# Nanobody substitutions against a bacterial AraC family transcriptional regulator

Target, an AraC family transcriptional regulator: MSDITSSSLDESFIQKTIKTVEEHIENPQFSVEELSSIIGMSRSNLYNKLMSITGSSPSEFIRIIRLKKSLKLLEKTQMTVAEVAYKVGFNTPKIFTHYFKEEYKMTPTEYRKQKEQSPQS

Starting nanobody, numbered sequentially along the chain: QVQLVESGGGSVQPGESLRLSCQASGRTSDIFPMAWYRQAPGKQRELVARIVFDSYIRYGDSAWGRFTISRDNTRNTVYLQMTSLNVEDTAVYYCNGQKRSAVNPNVLENYWGRGTQVTVSS

Modelled complex:
């Protein structure tokens, strides 16, 4: 115990929480309630811990992980925007496009076109 | 105790880029969240970007798509790469670091740098 810092415990918590979201990413019904249950915390405690460490609510945390995954799908596959939206767990392509644009300042279609013209390094 | 020192601020024209650096000193073995905030004249301080260990990054609304936060291998230096700067980005940019209190490990203590000025003018 004396060899484990509180920073090390925080890092383990964040890594476990990210992995849990990624393992359920396709499930649109995966929610804060299910995350809190798997992690073993009340919803209130999960909110407070994620907010204090990351500045994100649990719902924002889940959404950001889904959006990050969508970038790779848009770059590396021929899936339609709607197929990507469902693959990363959004209920509708409209909701996906809304949050994608809010986060990345462009639509998923625009992002794909940008990456097709600018080879990745 | 932790001390944060920002550098890299300056004056640029719209559309140009700047890279800010923040060096944390003191207890160096700890990994803690670090962030950039900014305060423009007459406005409240706002989050620009936060990096949590090497695992999780969030951007404030004003930085989306234009700014990138990164951290060096020691995790004690963070960078803010700013591109496509405009006049509205003129502000003092502050580095923030968080470390758990030695007295109460349930509390994150905030450390702030003195800030570095970024000015974007045509």
């Amino acid at each position: 115990m004396s060899d484990i810092t509180s920073s090390s415990l925080d890092e383990s918590f964040i890594q476990k929480t990210i992995k849990t979201v990624e393992e359920h990413i396709e499930n649109p019904q995966f929610s804060v309630e299910e995350l809190s249950s798997i992690i073993g915390m009340s919803r209130s405690n999960l909110y407070n811990k994620l907010m204090s460490i990351t500045g994100s609510s649990p719902s924002e945390f889940i959404r950001i992980i889904r959006l990050k995954k969508s970038l790779k799908l848009l770059e590396k596959t021929q899936m339609t925007v709607a197929e990507v939206a469902y693959k990363v767990g959004f209920n509708t392509p409209k909701i996906f496009t809304h949050y994608f644009k809010e986060e990345y300042k462009m639509t998923p279609t625009e992002y794909r076109k940008q990456k097709e013209q600018s080879p990745q390094s | 105790q932790v001390q944060l020192v920002e550098s890299g601020g300056g004056s640029v024209q719209p559309g140009e880029s700047l890279r800010l650096s923040c060096q944390a000193s003191g207890r160096t073995s700890d990994i803690f969240p670090m962030a950039w905030y900014r305060q423009a004249p007459g406005k409240q301080r706002e989050l620009v970007a936060r990096i949590v260990f090497d695992s999780y990054i969030r951007y404030g609304d004003s930085a989306w798509g234009r700014f990138t936060i990164s951290r060096d291998n020691t995790r004690n230096t963070v960078y803010l790469q700013m591109t496509s700067l405009n006049v509205e980005d003129t502000a003092v940019y502050y580095c923030n670091g968080q470390k758990r209190s030695a007295v109460n490990p349930n509390v994150l203590e905030n450390y702030w740098g003195r800030g570095t000025q970024v000015t974007v003018s045509s």

All structures and outcomes here are computed predictions, and none has been tested experimentally.

## The CDR2 face

The binder substitution Y56->E was predicted to destabilize the complex severely. The tyrosine had rested against target T54, F61 and I64 and formed a hydrogen bond with target S56. The mutant could not be placed reliably, probably because a short, charged side chain suited this largely nonpolar patch poorly.

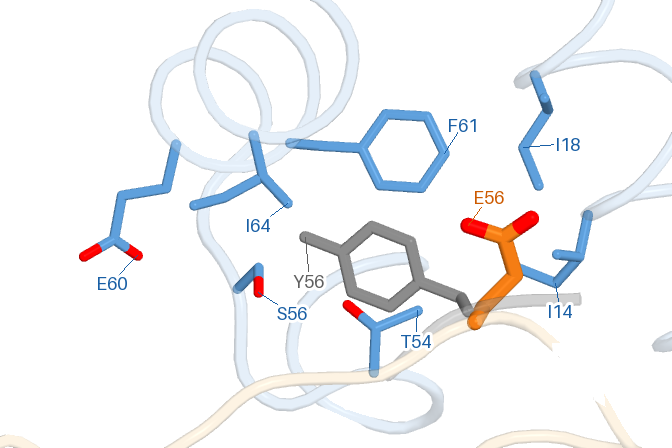
Y56->E overlaid on the earlier design's pose near target T54, S56, F61 and I64, with the old side chain gray, the new one orange and target residues blue. The close-ups each come from a single predicted structure, whose polar contacts are dashed; some don't hold up in repeat predictions, and the text doesn't count them.

F53->R was also predicted to destabilize the complex. The phenylalanine had lain along target S7, D10 and E11, whereas arginine contacted target Q15 instead, and binder S55 gained a backbone hydrogen bond to target K68. Arginine formed no salt bridge with either acidic residue, so it apparently gave up the ring's packing for little in return.

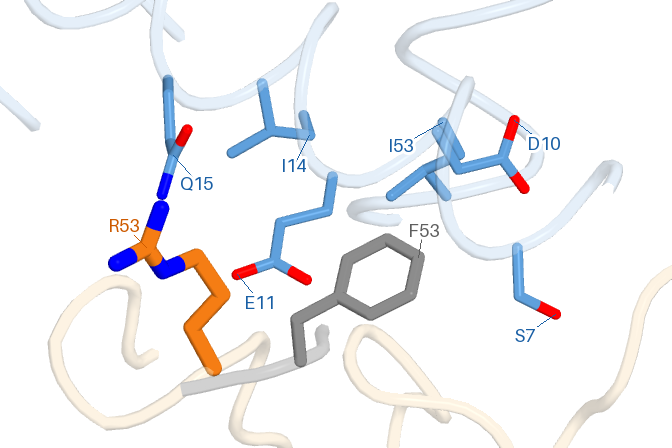
F53->R with target S7, D10, E11 and Q15.

For Y56->M, the prediction was a large destabilization. As with glutamate, no dependable binding arrangement emerged. Methionine is nonpolar but slender and flexible, which suggested that hydrophobicity alone could not replace a broad ring against target T54, F61 and I64.

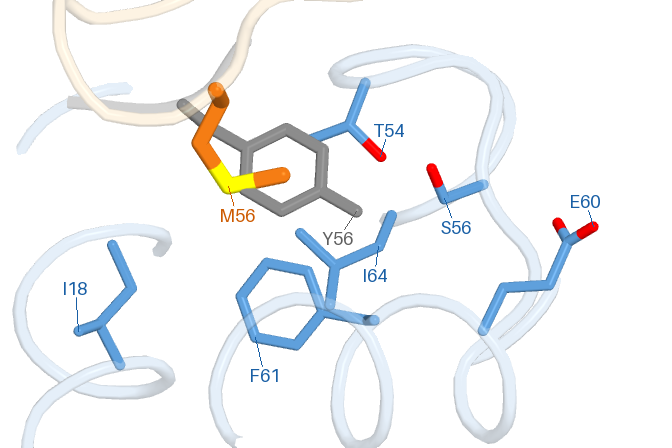
Y56->M with target T54, S56, F61 and I64.

Y56->W was predicted to stabilize the complex greatly and became the best design so far. Tryptophan lost the hydrogen bond to target S56 but kept T54, F61 and I64 and reached I18 and I65 as well. The larger ring probably covered more of the hydrophobic patch. Elsewhere, binder R50 gained a hydrogen bond to the backbone of target I53, binder F53 met target I14, and framework W64 met target L71.

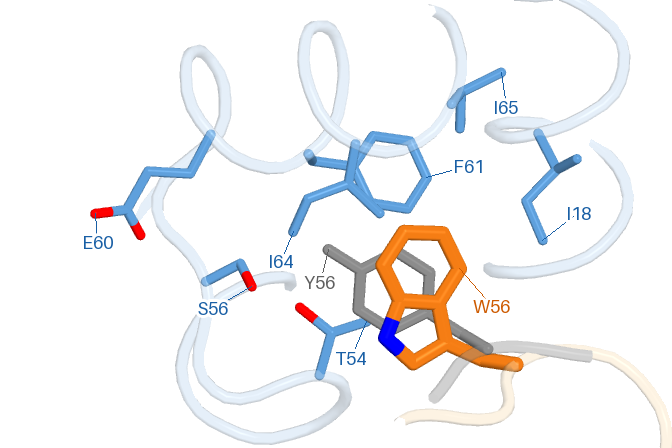
Y56->W with target I18, T54, F61, I64 and I65.

On this W56 background, I57->L was predicted to be strongly destabilizing. Isoleucine had made no consistent target contact, while the leucine backbone formed a hydrogen bond with target K68. However, the new contacts of binder R50 with target I53 and binder F53 with target I14 disappeared. The loop may have shifted, though the contacts did not clearly explain so large an effect.

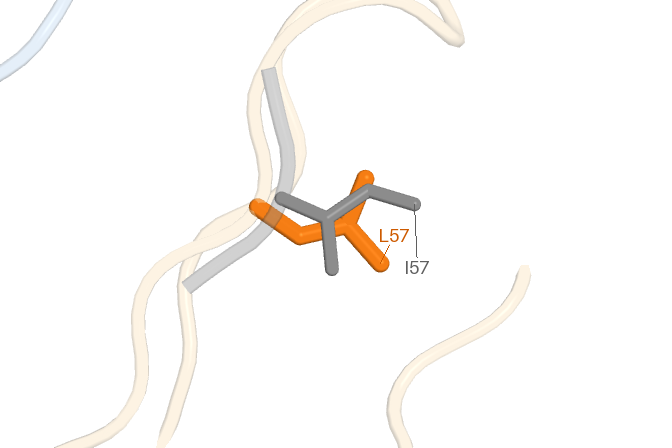
I57->L, with no target residue near enough to be drawn.

## CDR3 and the flanks of position 56

In CDR3, N106->G was predicted to destabilize the complex. Asparagine had only grazed target N48 and S52, and glycine kept just the faint contact with S52. The same R50 and F53 contacts vanished from the binder as in the previous mutant. Glycine may have loosened the loop, since little direct contact was lost at this position.

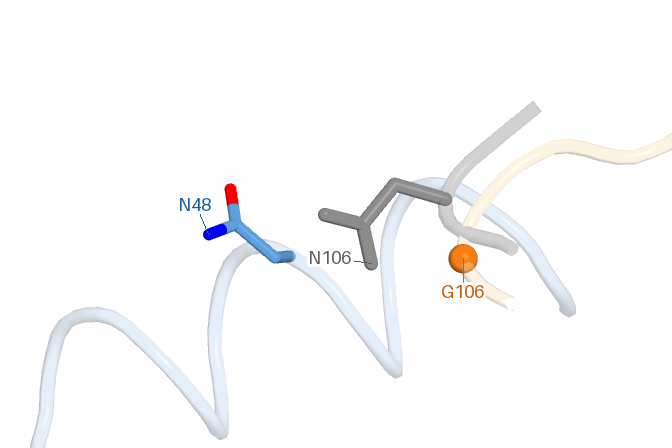
N106->G with target N48.

A large predicted destabilization followed from R58->W. In the best design so far, this CDR2 arginine lay against target I64 and formed a salt bridge with target E103. The mutant had no reliable placement on the target. Tryptophan could not supply the charge pairing, and its bulk may also have been hard to accommodate.

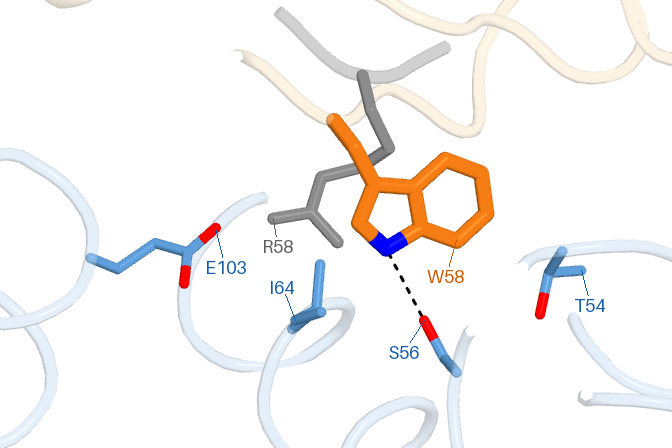
R58->W with target T54, S56, I64 and E103.

S55->L was predicted to stabilize the complex and was carried forward alongside W56. Serine had merely brushed target I14, Q15 and I18, whereas leucine settled against Q15, plausibly because its longer nonpolar side chain reached the helix surface. Framework R75 also gained a salt bridge with target E11. These gains evidently outweighed binder D54 coming near the similarly charged E11 and binder W64 leaving target L71.

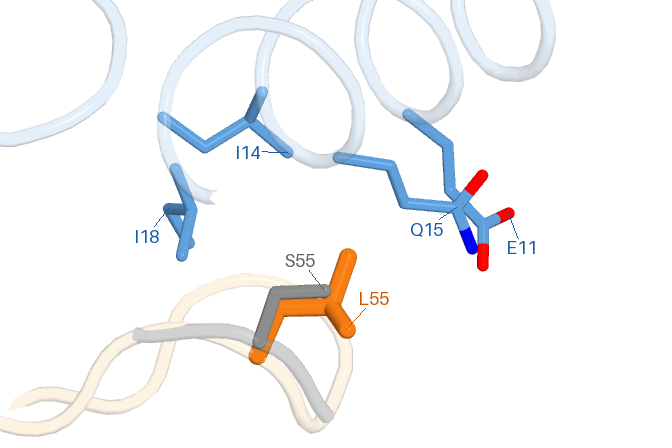
S55->L with target E11, I14, Q15 and I18.

## Around target D10 and S52

The CDR1 pair F32->I/P33->A was predicted to stabilize the complex further, making it the best design so far. Isoleucine kept the phenylalanine's contact with target D10 but not with target I53, and neither residue at binder position 33 touched the target consistently. Binder L55 gained target I14 as binder F53 lost it, and binder D30 stopped packing against target S7. Binder D54 also moved away from target E11, which may have eased repulsion. Neither substitution was tried alone, so the benefit belonged to the pair.

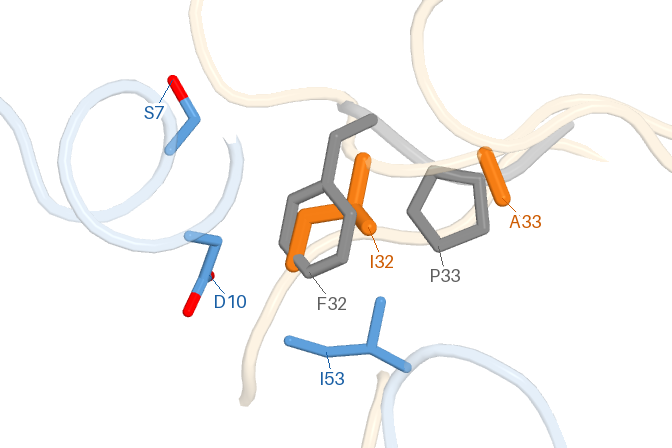
F32->I/P33->A with target S7, D10 and I53.

F53->D was predicted to destabilize the complex sharply. Of the ring's partners, target S7, D10 and E11, aspartate kept only E11, bringing two negative charges together. Binder L55 also lost target I14, and binder W64 lost target Y111. Repulsion on top of lost packing could explain why aspartate cost more than arginine had.

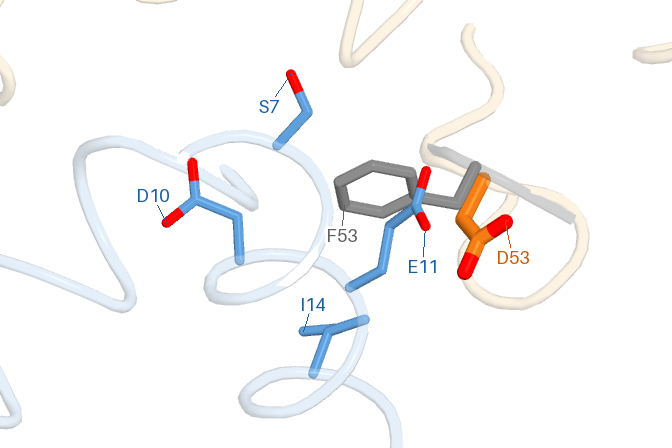
F53->D with target S7, D10, E11 and I14.

L108->I left predicted stability essentially unchanged and was not kept. Isoleucine made fuller contact with target S52, which leucine had only skimmed, and binder R50 gained a hydrogen bond to the backbone of target T54. The added contacts brought no evident advantage, suggesting that either aliphatic side chain served here.

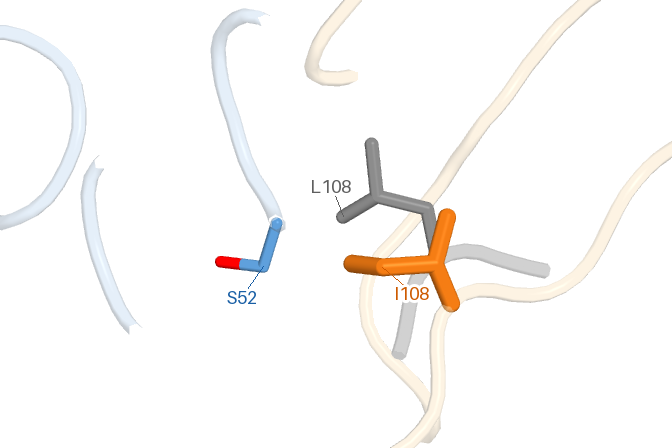
L108->I with target S52.

## Along the target helix from S7 to I18

Together, L55->E/W56->Y were predicted to destabilize the complex. Glutamate retained leucine's contacts with target I14 and Q15 and added a hydrogen bond to Q15, but placed its charge near target E11. Tyrosine gave up target I18 and restored the hydrogen bond to target S56. Binder R50, F53 and R58 gained contacts with target T54, I14 and S56, respectively, while binder W64 lost target Y111. The smaller ring probably contributed, given the earlier Y56->W result, but glutamate's share could not be separated.

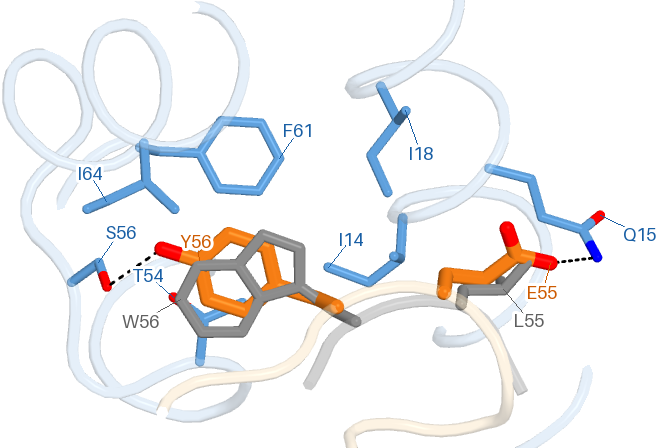
L55->E/W56->Y with target I14, Q15, I18, T54, S56, F61 and I64.

With D30->N/I32->W, the complex was predicted to be much less stable. Asparagine touched target D3 and S7 but lacked aspartate's hydrogen bond to S7, and the backbone of binder S29 lost its bond to S7 too. Tryptophan contacted target I53 in place of D10. The pair appeared to loosen CDR1's hold on the helix, though either substitution could have been responsible.

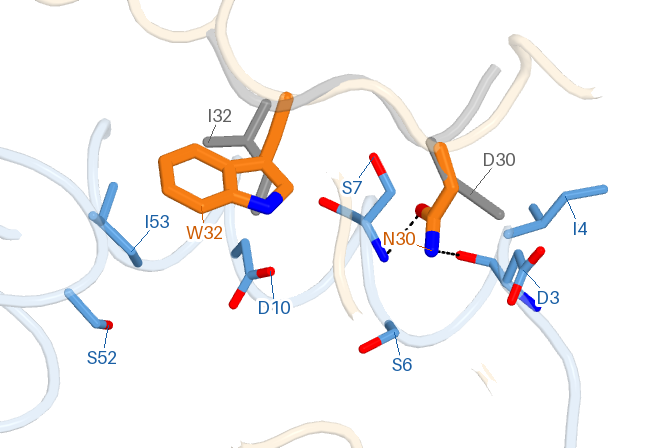
D30->N/I32->W with target D3, S7, D10 and I53.

I57->L/R100->H made no appreciable difference to predicted stability and was not adopted. Leucine preserved a backbone hydrogen bond to target K68 that isoleucine by then also made. In CDR3, histidine replaced arginine's salt bridge to target D10 with a hydrogen bond and packing. Since I57->L alone had been costly earlier, either its effect depended on the background or histidine offset it.

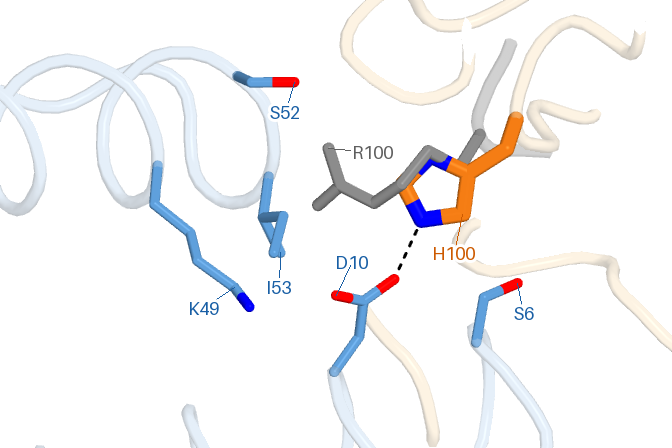
The R100->H substitution with target S6, D10, K49, S52 and I53.

Predicted stability was also about the same for F53->Y, so phenylalanine stayed. Tyrosine kept the contacts with target S7, D10 and E11 and added a hydrogen bond to the S7 backbone, while binder S29 lost its own bond to S7. Set beside arginine and aspartate, this suggested that the aromatic ring was the useful feature.

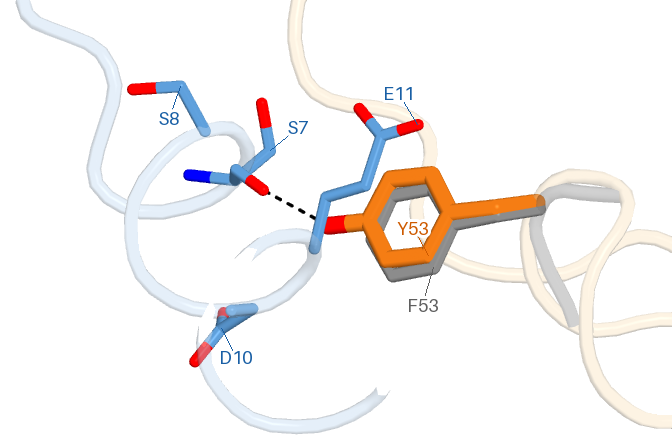
F53->Y with target S7, D10 and E11.

## The whole interface

The best design overall carried F32->I/P33->A/S55->L/Y56->W. Its interface was modelled with confidence, and its complex was predicted to be far more stable than the starting one.

Final nanobody: QVQLVESGGGSVQPGESLRLSCQASGRTSDIIAMAWYRQAPGKQRELVARIVFDLWIRYGDSAWGRFTISRDNTRNTVYLQMTSLNVEDTAVYYCNGQKRSAVNPNVLENYWGRGTQVTVSS

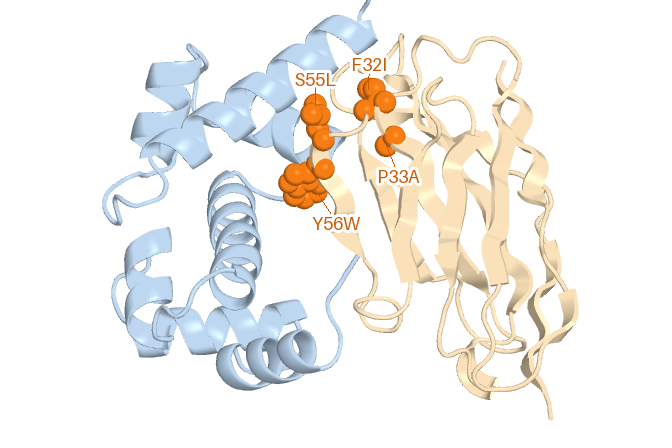
The final complex, with the target pale blue, the binder pale orange and the side chains that differ from the start as orange spheres.

The predictions favored an interface centred on CDR2. Binder position 56 called for a large aromatic, best of all tryptophan, against target I18, T54, F61 and I64. Beside it, leucine at 55 suited target I14 and Q15, phenylalanine or tyrosine at 53 covered target S7, D10 and E11, and arginine at 58 paired with target E103.

In CDR1, the predictions favored I32 with A33, in a loop where S29 and D30 formed hydrogen bonds with target S7. Binder R50 bonded to the backbone of target I53, and binder R100 paired with target D10, although that salt bridge was dispensable in one double mutant. The framework added salt bridges from D61 to target K105 and from R75 to target E11, with W64 against target Y104 and Y111. Those framework positions were never varied.

The predictions argued against glutamate or methionine at binder position 56, either charge at 53, tryptophan at 58, glycine at 106, and N30 combined with W32. They also gave reason for caution with leucine at 57 and with acidic side chains near target E11. An added hydrogen bond was not in itself a sign of a better design, as several mutants gained one with no gain in predicted stability.